# Editing an antibody Fv against a DUF2442 domain

A helical phenylalanine is the landmark of this site, lying among aliphatic and aromatic side chains with acidic residues nearby. The target is a DUF2442 domain-containing protein from the Terrabacteria group, possibly just one domain of it, and the binder is an antibody Fv. Every structure and binding effect here is computed, not measured.

Target: MERHQLFRVTKFKVVDDYTLRIRFDDGSEQTIDFLPVLYGPVFGPLRDKKLFAQVQLIAYAGCLEWPNGADFDPETLRNWPLYKDAIIANRQMFLEPVI

Starting design: VH: EVKLVESGGGLVKLGGSLKLSCAASGFTFSRKVMSWVRQTPEKRLELVAAINSDGSYTYYPDTVKGLFTISRDNAKNTLYLQMSRLKSEDTALYYCTRVEVSLGTLRGFIYWGQGTSVTVSS VL: DIVLTQSTSSLSASLGDRVTITCRASQDINKYLSWYQQRPDGTVKLLIYYASRLESGVPSRFSGSGSGTDYSLTITNLEQEDIATYFCQQLDWNLRATFGGGTKLEIK

A model of the two together, with the target as the first chain:
Amino acid sequence: MERHQLFRVTKFKVVDDYTLRIRFDDGSEQTIDFLPVLYGPVFGPLRDKKLFAQVQLIAYAGCLEWPNGADFDPETLRNWPLYKDAIIANRQMFLEPVI
Amino acid sequence: EVKLVESGGGLVKLGGSLKLSCAASGFTFSRKVMSWVRQTPEKRLELVAAINSDGSYTYYPDTVKGLFTISRDNAKNTLYLQMSRLKSEDTALYYCTRVEVSLGTLRGFIYWGQGTSVTVSS
Amino acid sequence: DIVLTQSTSSLSASLGDRVTITCRASQDINKYLSWYQQRPDGTVKLLIYYASRLESGVPSRFSGSGSGTDYSLTITNLEQEDIATYFCQQLDWNLRATFGGGTKLEIK
Repeated sequence: MERHQLFRVTKFKVVDDYTLRIRFDDGSEQTIDFLPVLYGPVFGPLRDKKLFAQVQLIAYAGCLEWPNGADFDPETLRNWPLYKDAIIANRQMFLEPVI
Repeated sequence: EVKLVESGGGLVKLGGSLKLSCAASGFTFSRKVMSWVRQTPEKRLELVAAINSDGSYTYYPDTVKGLFTISRDNAKNTLYLQMSRLKSEDTALYYCTRVEVSLGTLRGFIYWGQGTSVTVSS
Repeated sequence: DIVLTQSTSSLSASLGDRVTITCRASQDINKYLSWYQQRPDGTVKLLIYYASRLESGVPSRFSGSGSGTDYSLTITNLEQEDIATYFCQQLDWNLRATFGGGTKLEIK
């Protein structure tokens, strides 16, 4: 487990309905709009703004978690531009949203 | 420490029924996607059922749809698999697994139990 | 349904060797492919996810690569503990998953 987590989230701020500004232990920041990836049986419920806003930093683990247990891999968040298009493409090619 | 302990396997006659259980500890069970994966005598691995954290969504492959039912009791930290109308093809070692559905990676079946053996005899 | 094919069912190699195990998907799976090690005692461990990311606690002599339909697992500097069967697996956002048929690795 420890080797998987190359980056840790150190703080975050909700800056719009589905948008977080996230700081990592290497001093970098990402501002991420999550809405385009909130689909399927685990992440689709986060389209509820009230639920999305309840995100928590799990400080000892260095990750973000929502009340339904959804989480994001810190490396995926840290390197969001590298993964964003693949996540969206998978939605369109392999998965249909669960409504 | 994550621990998954399956039970309820055994010898069952063709057409019979069996209910498997998996006791989970070391994590917040009510927040995790869980599944049953079986390994046949030919050593093939097959997903037989998956269930999301609150039980509102389940998935079954066509081979067991309508025959197997996955369920969970989040108050007891227990996963279940109800199997019905068992066939010889259902003979397998049944694993309880925790599924990591981390956004962007779909990490997969990160924790596996030791398995419980089901043998379907004529 | 997505079919994963591991064309080699059994592989023999010597200690210190480099081996490559392949997995071909019946359609593009956009790197959502994982590799598992099943030891002779039946213990199953996740090694690689998202085609190339190493799971925590897995030795760096394991690596994964590939995209589209063609994926591979490479093991360098083979050790005795690497005697196992290796499975590829795909998973989607609707919790549907399939596994390859497995490749059994033996050390001569």

Numbering is sequential along each chain. Binder residues are labelled VH or VL. At the start, VH Leu103 in CDR-H3 rests against that landmark, target Phe43, while VH Arg31 and VL Arg53 pair with target Glu65 and Asp73, respectively.

## Round 1: VH V101L

VH Val101, in CDR-H3, only grazes target Val42 and Phe43. With V101L, predicted binding stays put. Leucine settles against Val42, and VH Ser102 gains contact with target Asp73, but neither brings a clear benefit. The starting design remains the current lead.

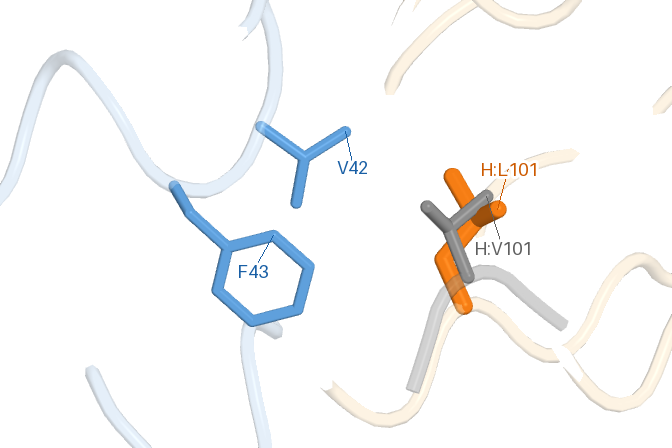
VH V101L beside target Val42 and Phe43, with the old side chain gray, the new one orange and the target's residues blue. Only one of the repeated predictions is pictured each time, with dashes for its possible hydrogen bonds; some don't hold up in repeat predictions, and the text doesn't count them.

## Round 2: VH N52I

VH Asn52, in CDR-H2, brushes target Pro41. With N52I, the Fv is predicted to bind more tightly than the current lead, so the edit is kept. Isoleucine lightly touches Pro41 and Val42, and VL Arg53 gains a salt bridge to target Glu75. A nonpolar side chain plausibly suits this greasy patch better than an amide, though the direct contacts are slim.

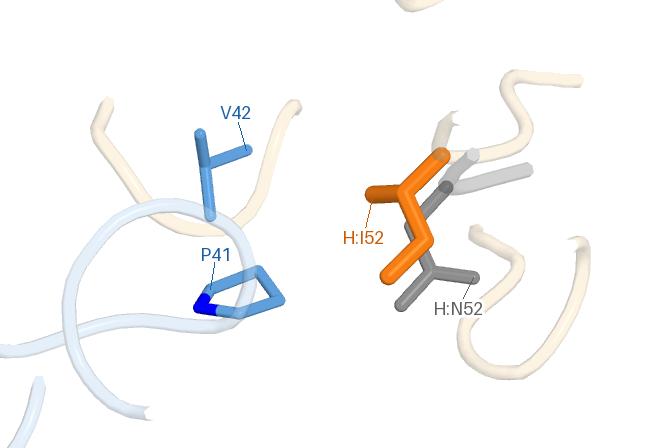
VH N52I with target Pro41 and Val42.

## Round 3: VH G104S, VH T105V and VL Y32H

In CDR-H3, VH Gly104 skims target Thr76, Tyr83 and Ile87, and VH Thr105 lies against target Asp73. VL Tyr32, in CDR-L1, contacts target Asn90. The takeaway for this trio is that predicted binding deteriorates sharply, and it is dropped. The complex cannot be modelled reliably. Crowding at position 104 or losing a hydroxyl beside an aspartate could matter, but the edits cannot be separated.

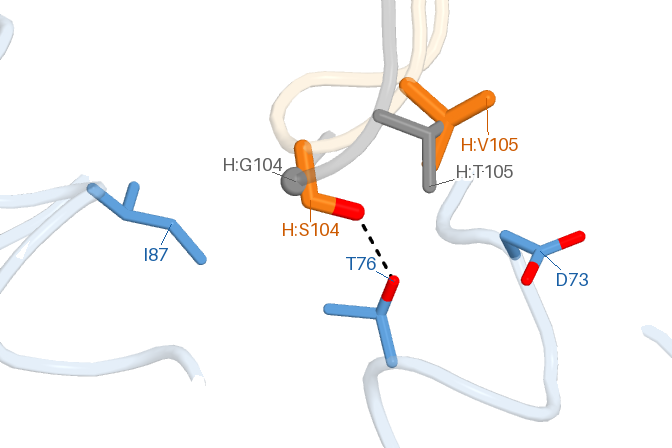
VH G104S and T105V with target Asp73, Thr76 and Ile87.

## Round 4: VH V101M

In the current lead, VH Val101 sits against target Val42. V101M gives a binder expected to be on par with it, so valine stays. Methionine makes the same contact. As with leucine, extra nonpolar length seems to find nothing more to grip.

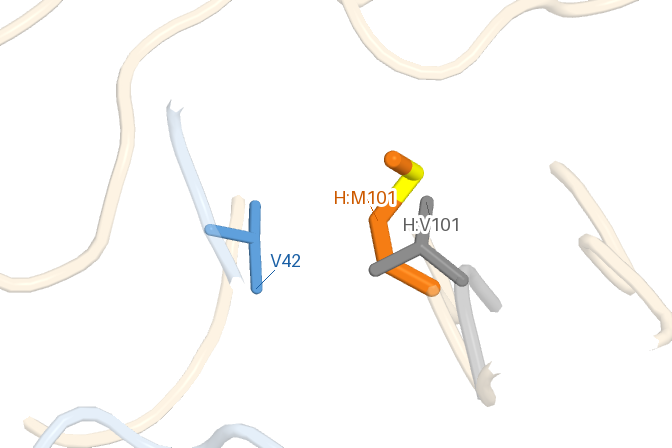
VH V101M next to target Val42.

## Round 5: VH L103E and VL R53V

VH Leu103 nestles among target Val37, Phe43, Phe72 and Ile87, its backbone hydrogen-bonded to that of target Asp71. VL Arg53, in CDR-L2, pairs with target Glu75 and both touches and hydrogen-bonds to Tyr83. Predicted binding goes down steeply with these edits, and both are discarded. No trustworthy binding geometry emerges. Putting a carboxylate in a hydrophobic pocket and removing a salt bridge could each be costly.

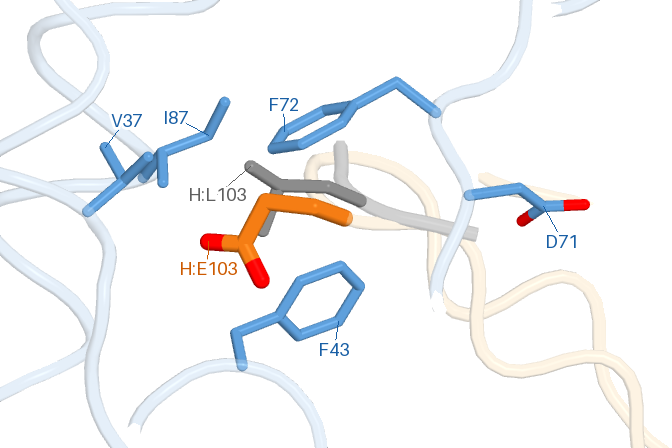
VH L103E with target Val37, Phe43, Asp71, Phe72 and Ile87.

## Round 6: VH Y57N

VH Tyr57, in CDR-H2, leans on target Pro41. As for Y57N, the Fv is modelled as binding far more loosely, and tyrosine stays. Asparagine still reaches Pro41, and VL Asn94 and Arg96 even gain contacts with target Val98 and Glu96, respectively. Aromatic rings stack well on proline, so the likely loss is a broad face that a small amide cannot replace.

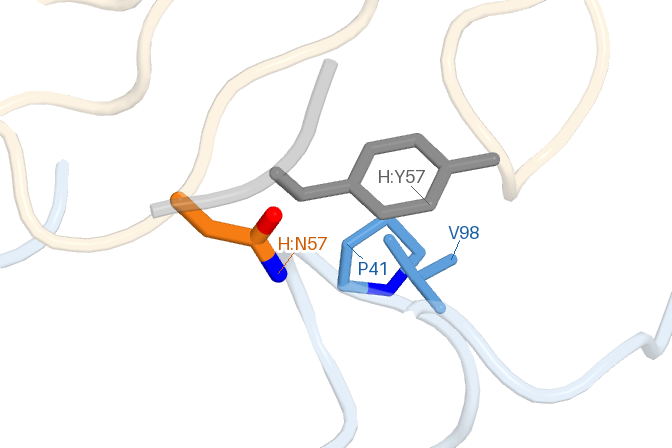
VH Y57N with target Pro41 and Val98.

## Round 7: VH unchanged, VL S52L

VL Ser52, in CDR-L2, hydrogen-bonds to target Glu2. The upshot of S52L is that predicted binding holds steady, and the edit is not adopted. Leucine gives up the bond and only brushes Glu2. A hydrogen bond to the chain's presumably mobile N-terminus may be worth little.

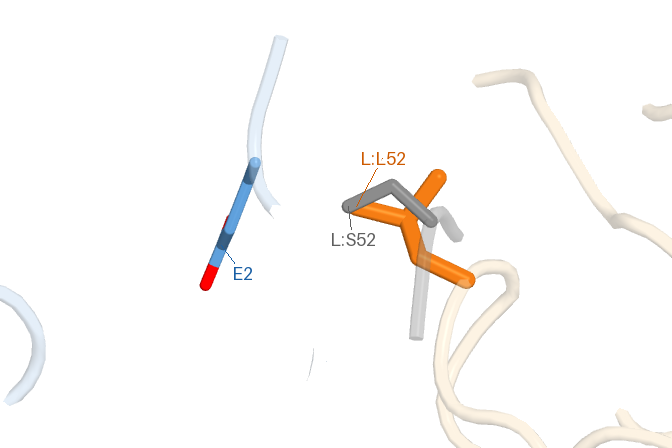
VL S52L beside target Glu2.

## Round 8: VH L103I, VH T105P and VL W93L

VH Leu103 occupies the hydrophobic pocket, VH Thr105 touches target Asp73, and VL Trp93, in CDR-L3, covers target Tyr39, Phe43 and Asn90. Together the edits make a likely poorer binder than the current lead, and none is kept.

VH Ile103 keeps the pocket contacts but loses the backbone bond to target Asp71. VH Pro105 meets target Thr76 and Tyr83 instead of Asp73, and VL Leu93 touches target Phe43 and Phe94. Branching and proline may distort CDR-H3, or the large indole may be missed.

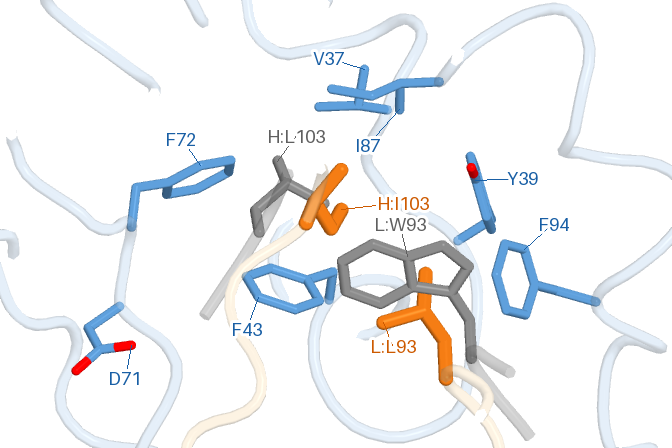
VH L103I and VL W93L with target Val37, Tyr39, Phe43, Asp71, Phe72, Ile87 and Phe94.

## Round 9: VH K32R and VL L54G

VH Lys32, in CDR-H1, forms a salt bridge with target Glu65, while VL Leu54, in CDR-L2, has no lasting contact with the target. Predicted binding goes up with this pair, and both join the current lead. VH Arg32 keeps the salt bridge, and VL Gly54 likewise makes no stable contact. Guanidinium may engage the carboxylate better, or glycine may relax its loop, but the contacts do not settle it.

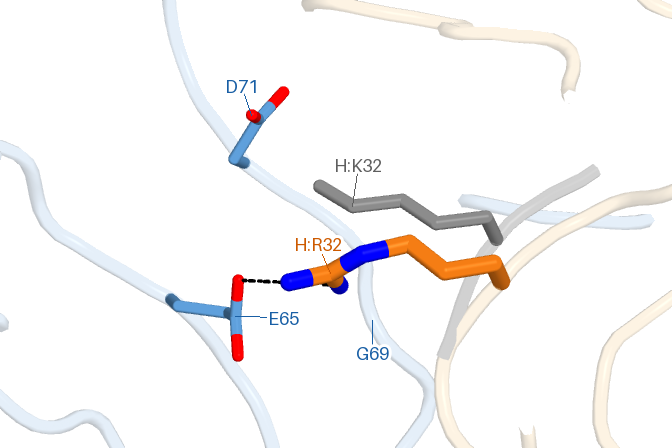
VH K32R with target Glu65, Gly69 and Asp71.

## Round 10: VH R107Q

VH Arg107, in CDR-H3, just reaches target Asp73. With R107Q, the Fv is computed to bind more tightly, and the edit carries forward. Glutamine has no persistent target contact, while VL Trp93 shifts from target Phe43 to Ile87. The benefit may be indirect, through how the loops sit, since the contacts offer no clear explanation.

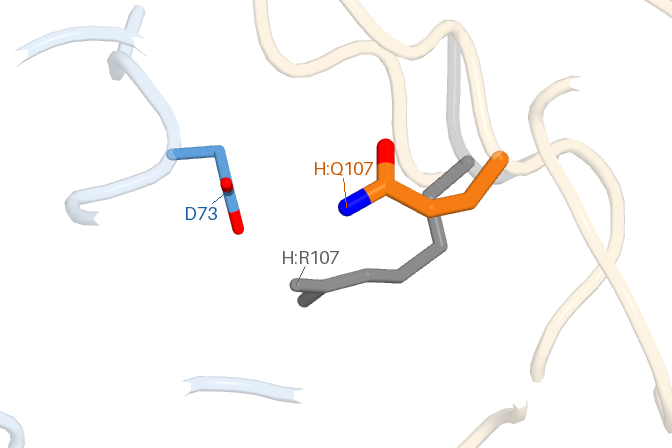
VH R107Q near target Asp73.

## Round 11: VH R31Y, VL G54A and VL S56R

VH Arg31, in CDR-H1, pairs with target Glu65, hydrogen-bonds to the Trp66 backbone and lies against Pro67. In CDR-L2, VL Gly54 now makes a backbone hydrogen bond to target His4, which VL Ser56 grazes. Here the takeaway is that predicted binding deteriorates badly, so the current lead stands.

VH Tyr31 touches Glu65 and Pro67 but makes neither polar link. VL Ala54 only skims His4, and VL Arg56 finds no regular partner. The lost salt bridge is a natural suspect, though it is not isolated.

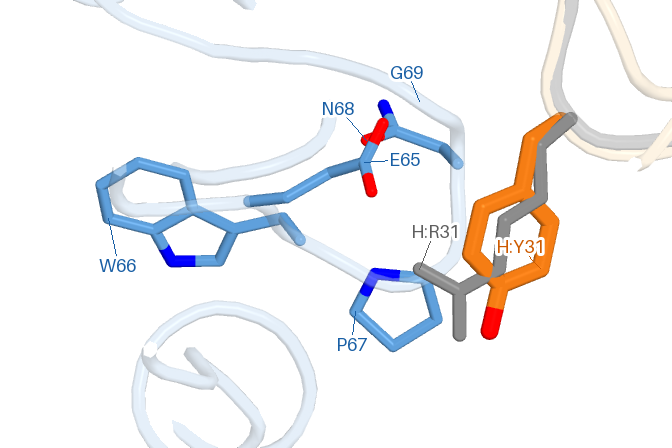
VH R31Y with target Glu65, Trp66, Pro67, Asn68 and Gly69.

## Round 12: VH V101Q, VH G104R and VL S56D

VH Val101 contacts target Val42, VH Gly104 lies close to target Thr76 and Ile87, and VL Ser56 brushes target His4. This combination is expected to be a poorer binder than the current lead and is set aside.

VH Arg104 gains a salt bridge to target Glu75, a hydrogen bond to Thr76 and packing against Tyr83 and Ile87. However, VH Leu103 loses its backbone bond to target Asp71, and VH Thr105 leaves target Asp73. VH Gln101 only grazes the target, and VL Asp56 drifts off it. The new contacts may come at the price of displacing CDR-H3.

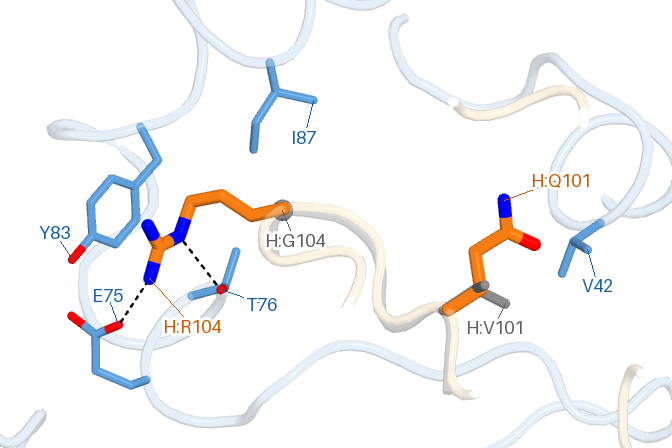
VH G104R and V101Q with target Val42, Glu75, Thr76, Tyr83 and Ile87.

## Round 13: VH Y57K, VL Y49P and VL S56T

VH Tyr57 rests on target Pro41. Framework residue VL Tyr49 hydrogen-bonds to target His4, which VL Ser56 lightly touches. Predicted binding falls a long way with these edits, and all are dropped. The Fv cannot be placed with confidence. Losing the ring at VH 57 echoes round 6, but proline in a framework strand could be disruptive too.

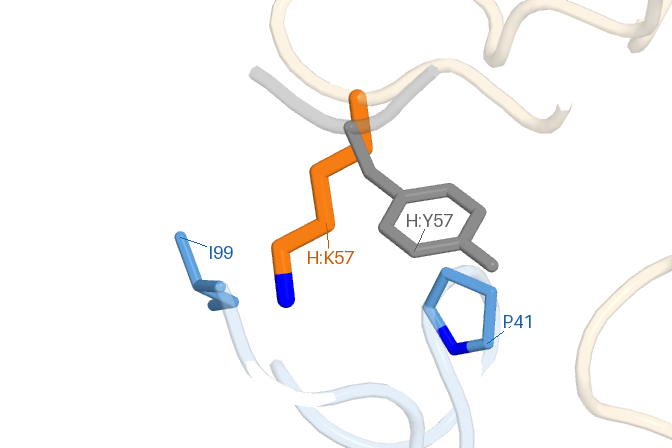
VH Y57K with target Pro41 and Ile99.

## Round 14: VH V101L and VH L103R

VH Val101 touches target Val42, and VH Leu103 sits in the Phe43 pocket. With this pair, the Fv is predicted to bind more loosely, so neither is kept.

VH Leu101 retains the Val42 contact. VH Arg103 lies along target Tyr39, Phe43, Phe72 and Ile87, keeps the Asp71 backbone bond, and hydrogen-bonds to the Val37 and Tyr39 backbones. Meanwhile, VL Tyr50 loses target Tyr83 and VL Trp93 rearranges. V101L alone was neutral earlier, so the cost may lie in burying a charge or in the pairing itself.

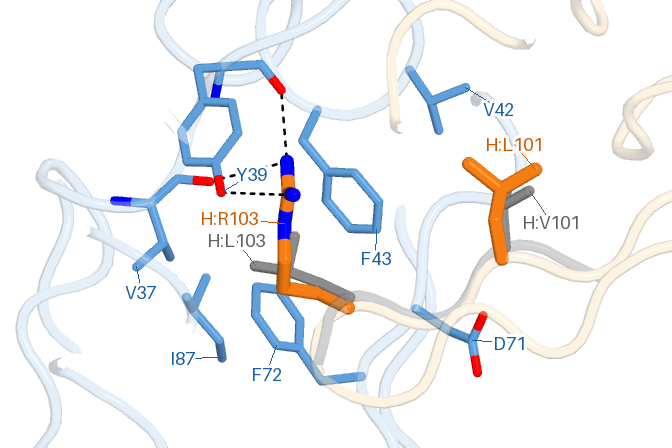
VH L103R and V101L with target Val37, Tyr39, Val42, Phe43, Asp71, Phe72 and Ile87.

## Round 15: VH G104E, VL D28W and VL N94K

VH Gly104 skims target Thr76 and Ile87. VL Asp28, in CDR-L1, grazes target Met93, and VL Asn94, in CDR-L3, hydrogen-bonds to the backbone of target Phe94. The upshot is that predicted binding worsens greatly, and the set is rejected. No dependable complex is obtained. Glutamate at VH 104 would add bulk and negative charge near target Asp73, a plausible problem, though the VL edits may contribute.

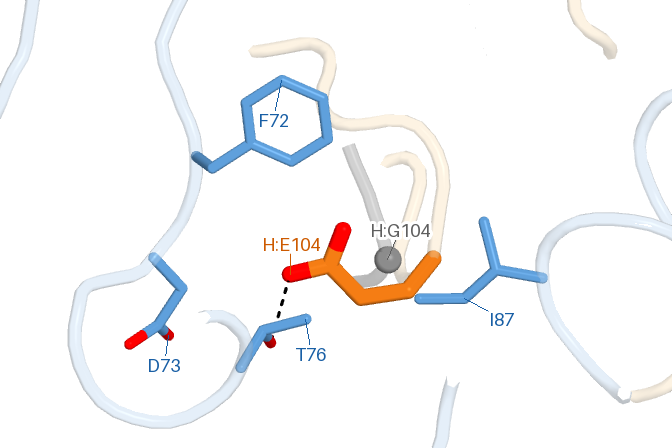
VH G104E with target Phe72, Asp73, Thr76 and Ile87.

## Round 16: VH L103R, VH L106R and VL N94Y

VH Leu103 fills the pocket, VH Leu106 in the same loop has no stable target contact, and VL Asn94 bonds to the target Phe94 backbone. These edits give a likely better binder than the current lead, and all carry forward.

VH Arg103 keeps the pocket contacts, again bonds to the target Val37 and Tyr39 backbones, and makes backbone links to both Asp71 and Asp73. VL Tyr94 spreads across target Gly40, Pro41, Phe94 and Leu95, while VH Arg106 stays off the target. VH Thr105 now hydrogen-bonds to Asp73.

Arginine's aliphatic stem can mimic leucine while its tip finds backbone carbonyls. Given round 14, though, any benefit seems to depend on its companions, perhaps the broad tyrosine contact.

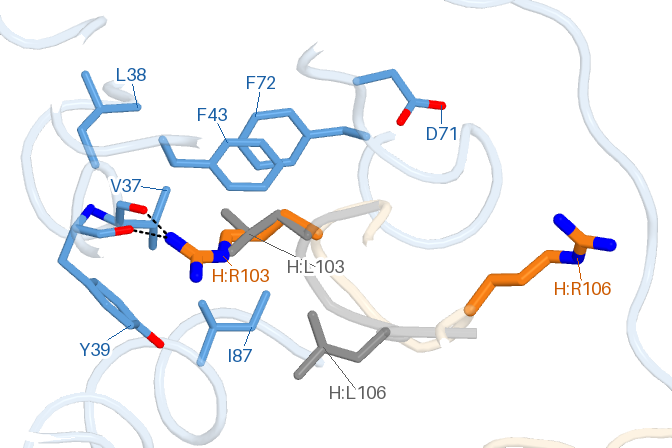
VH L103R and L106R with target Val37, Leu38, Tyr39, Phe43, Asp71, Phe72 and Ile87.

## Round 17: VH I52N, VH R103L and VL G54L

These edits restore starting residues. VH Ile52 lies against target Pro41, VH Arg103 holds its pocket network, and VL Gly54 has no lasting target contact. Predicted binding drops heavily, and the current lead is retained.

VH Asn52 hydrogen-bonds to the Pro41 backbone. VH Leu103 fills the pocket but lacks the backbone bonds to target Val37, Tyr39 and Asp73, and VL Leu54 stays clear of the target. VH Val101 also loses target Val42. The result fits round 2 and a useful role for Arg103 in this setting, without apportioning the loss.

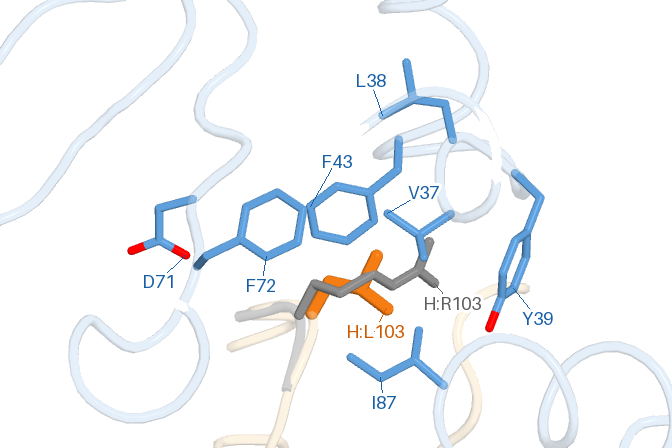
VH R103L with target Val37, Leu38, Tyr39, Phe43, Asp71, Phe72 and Ile87.

## The overall best and what this target wants

The best design comes from round 16. It carries VH K32R, N52I, L103R, L106R and R107Q, plus VL L54G and N94Y. Its modelled interface is confident, and it is predicted to bind far better than the start.

Final design: VH: EVKLVESGGGLVKLGGSLKLSCAASGFTFSRRVMSWVRQTPEKRLELVAAIISDGSYTYYPDTVKGLFTISRDNAKNTLYLQMSRLKSEDTALYYCTRVEVSRGTRQGFIYWGQGTSVTVSS VL: DIVLTQSTSSLSASLGDRVTITCRASQDINKYLSWYQQRPDGTVKLLIYYASRGESGVPSRFSGSGSGTDYSLTITNLEQEDIATYFCQQLDWYLRATFGGGTKLEIK

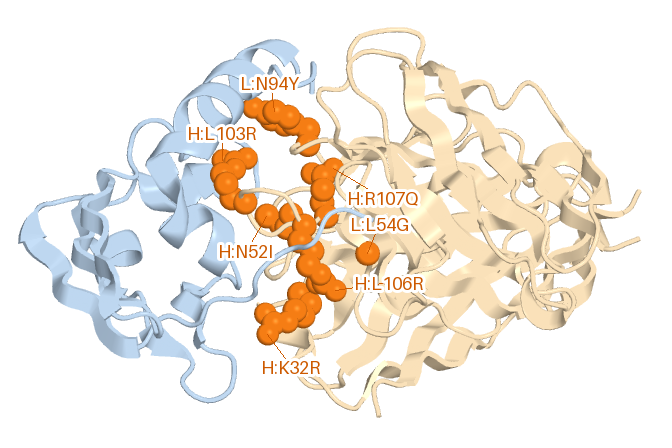
The whole final complex, with the target pale blue, the binder pale orange and side chains that differ from the start as orange spheres.

The predictions favor a CDR-H3 that fills the pocket of target Val37, Phe43, Phe72 and Ile87 while keeping its backbone bond to Asp71. Leucine serves at VH 103, and arginine is favored alongside VH Arg106 and VL Tyr94. Around target Pro41, they favor nonpolar and aromatic surfaces: isoleucine at VH 52 and tyrosine at VH 57 and VL 94. The best design also meets target Glu65 with VH Arg31 and Arg32, and target Glu75 with VL Arg53.

Extra nonpolar bulk at VH 101 or VL 52 brings no predicted gain, and glutamine beats arginine at VH 107. The clearest thing to avoid is losing the ring at VH 57. On weaker evidence from combined edits, the predictions also disfavor acidic residues at VH 103 or 104, replacing VH Gly104, proline at VH 105 or VL 49, and removing the arginines that pair with the target's glutamates.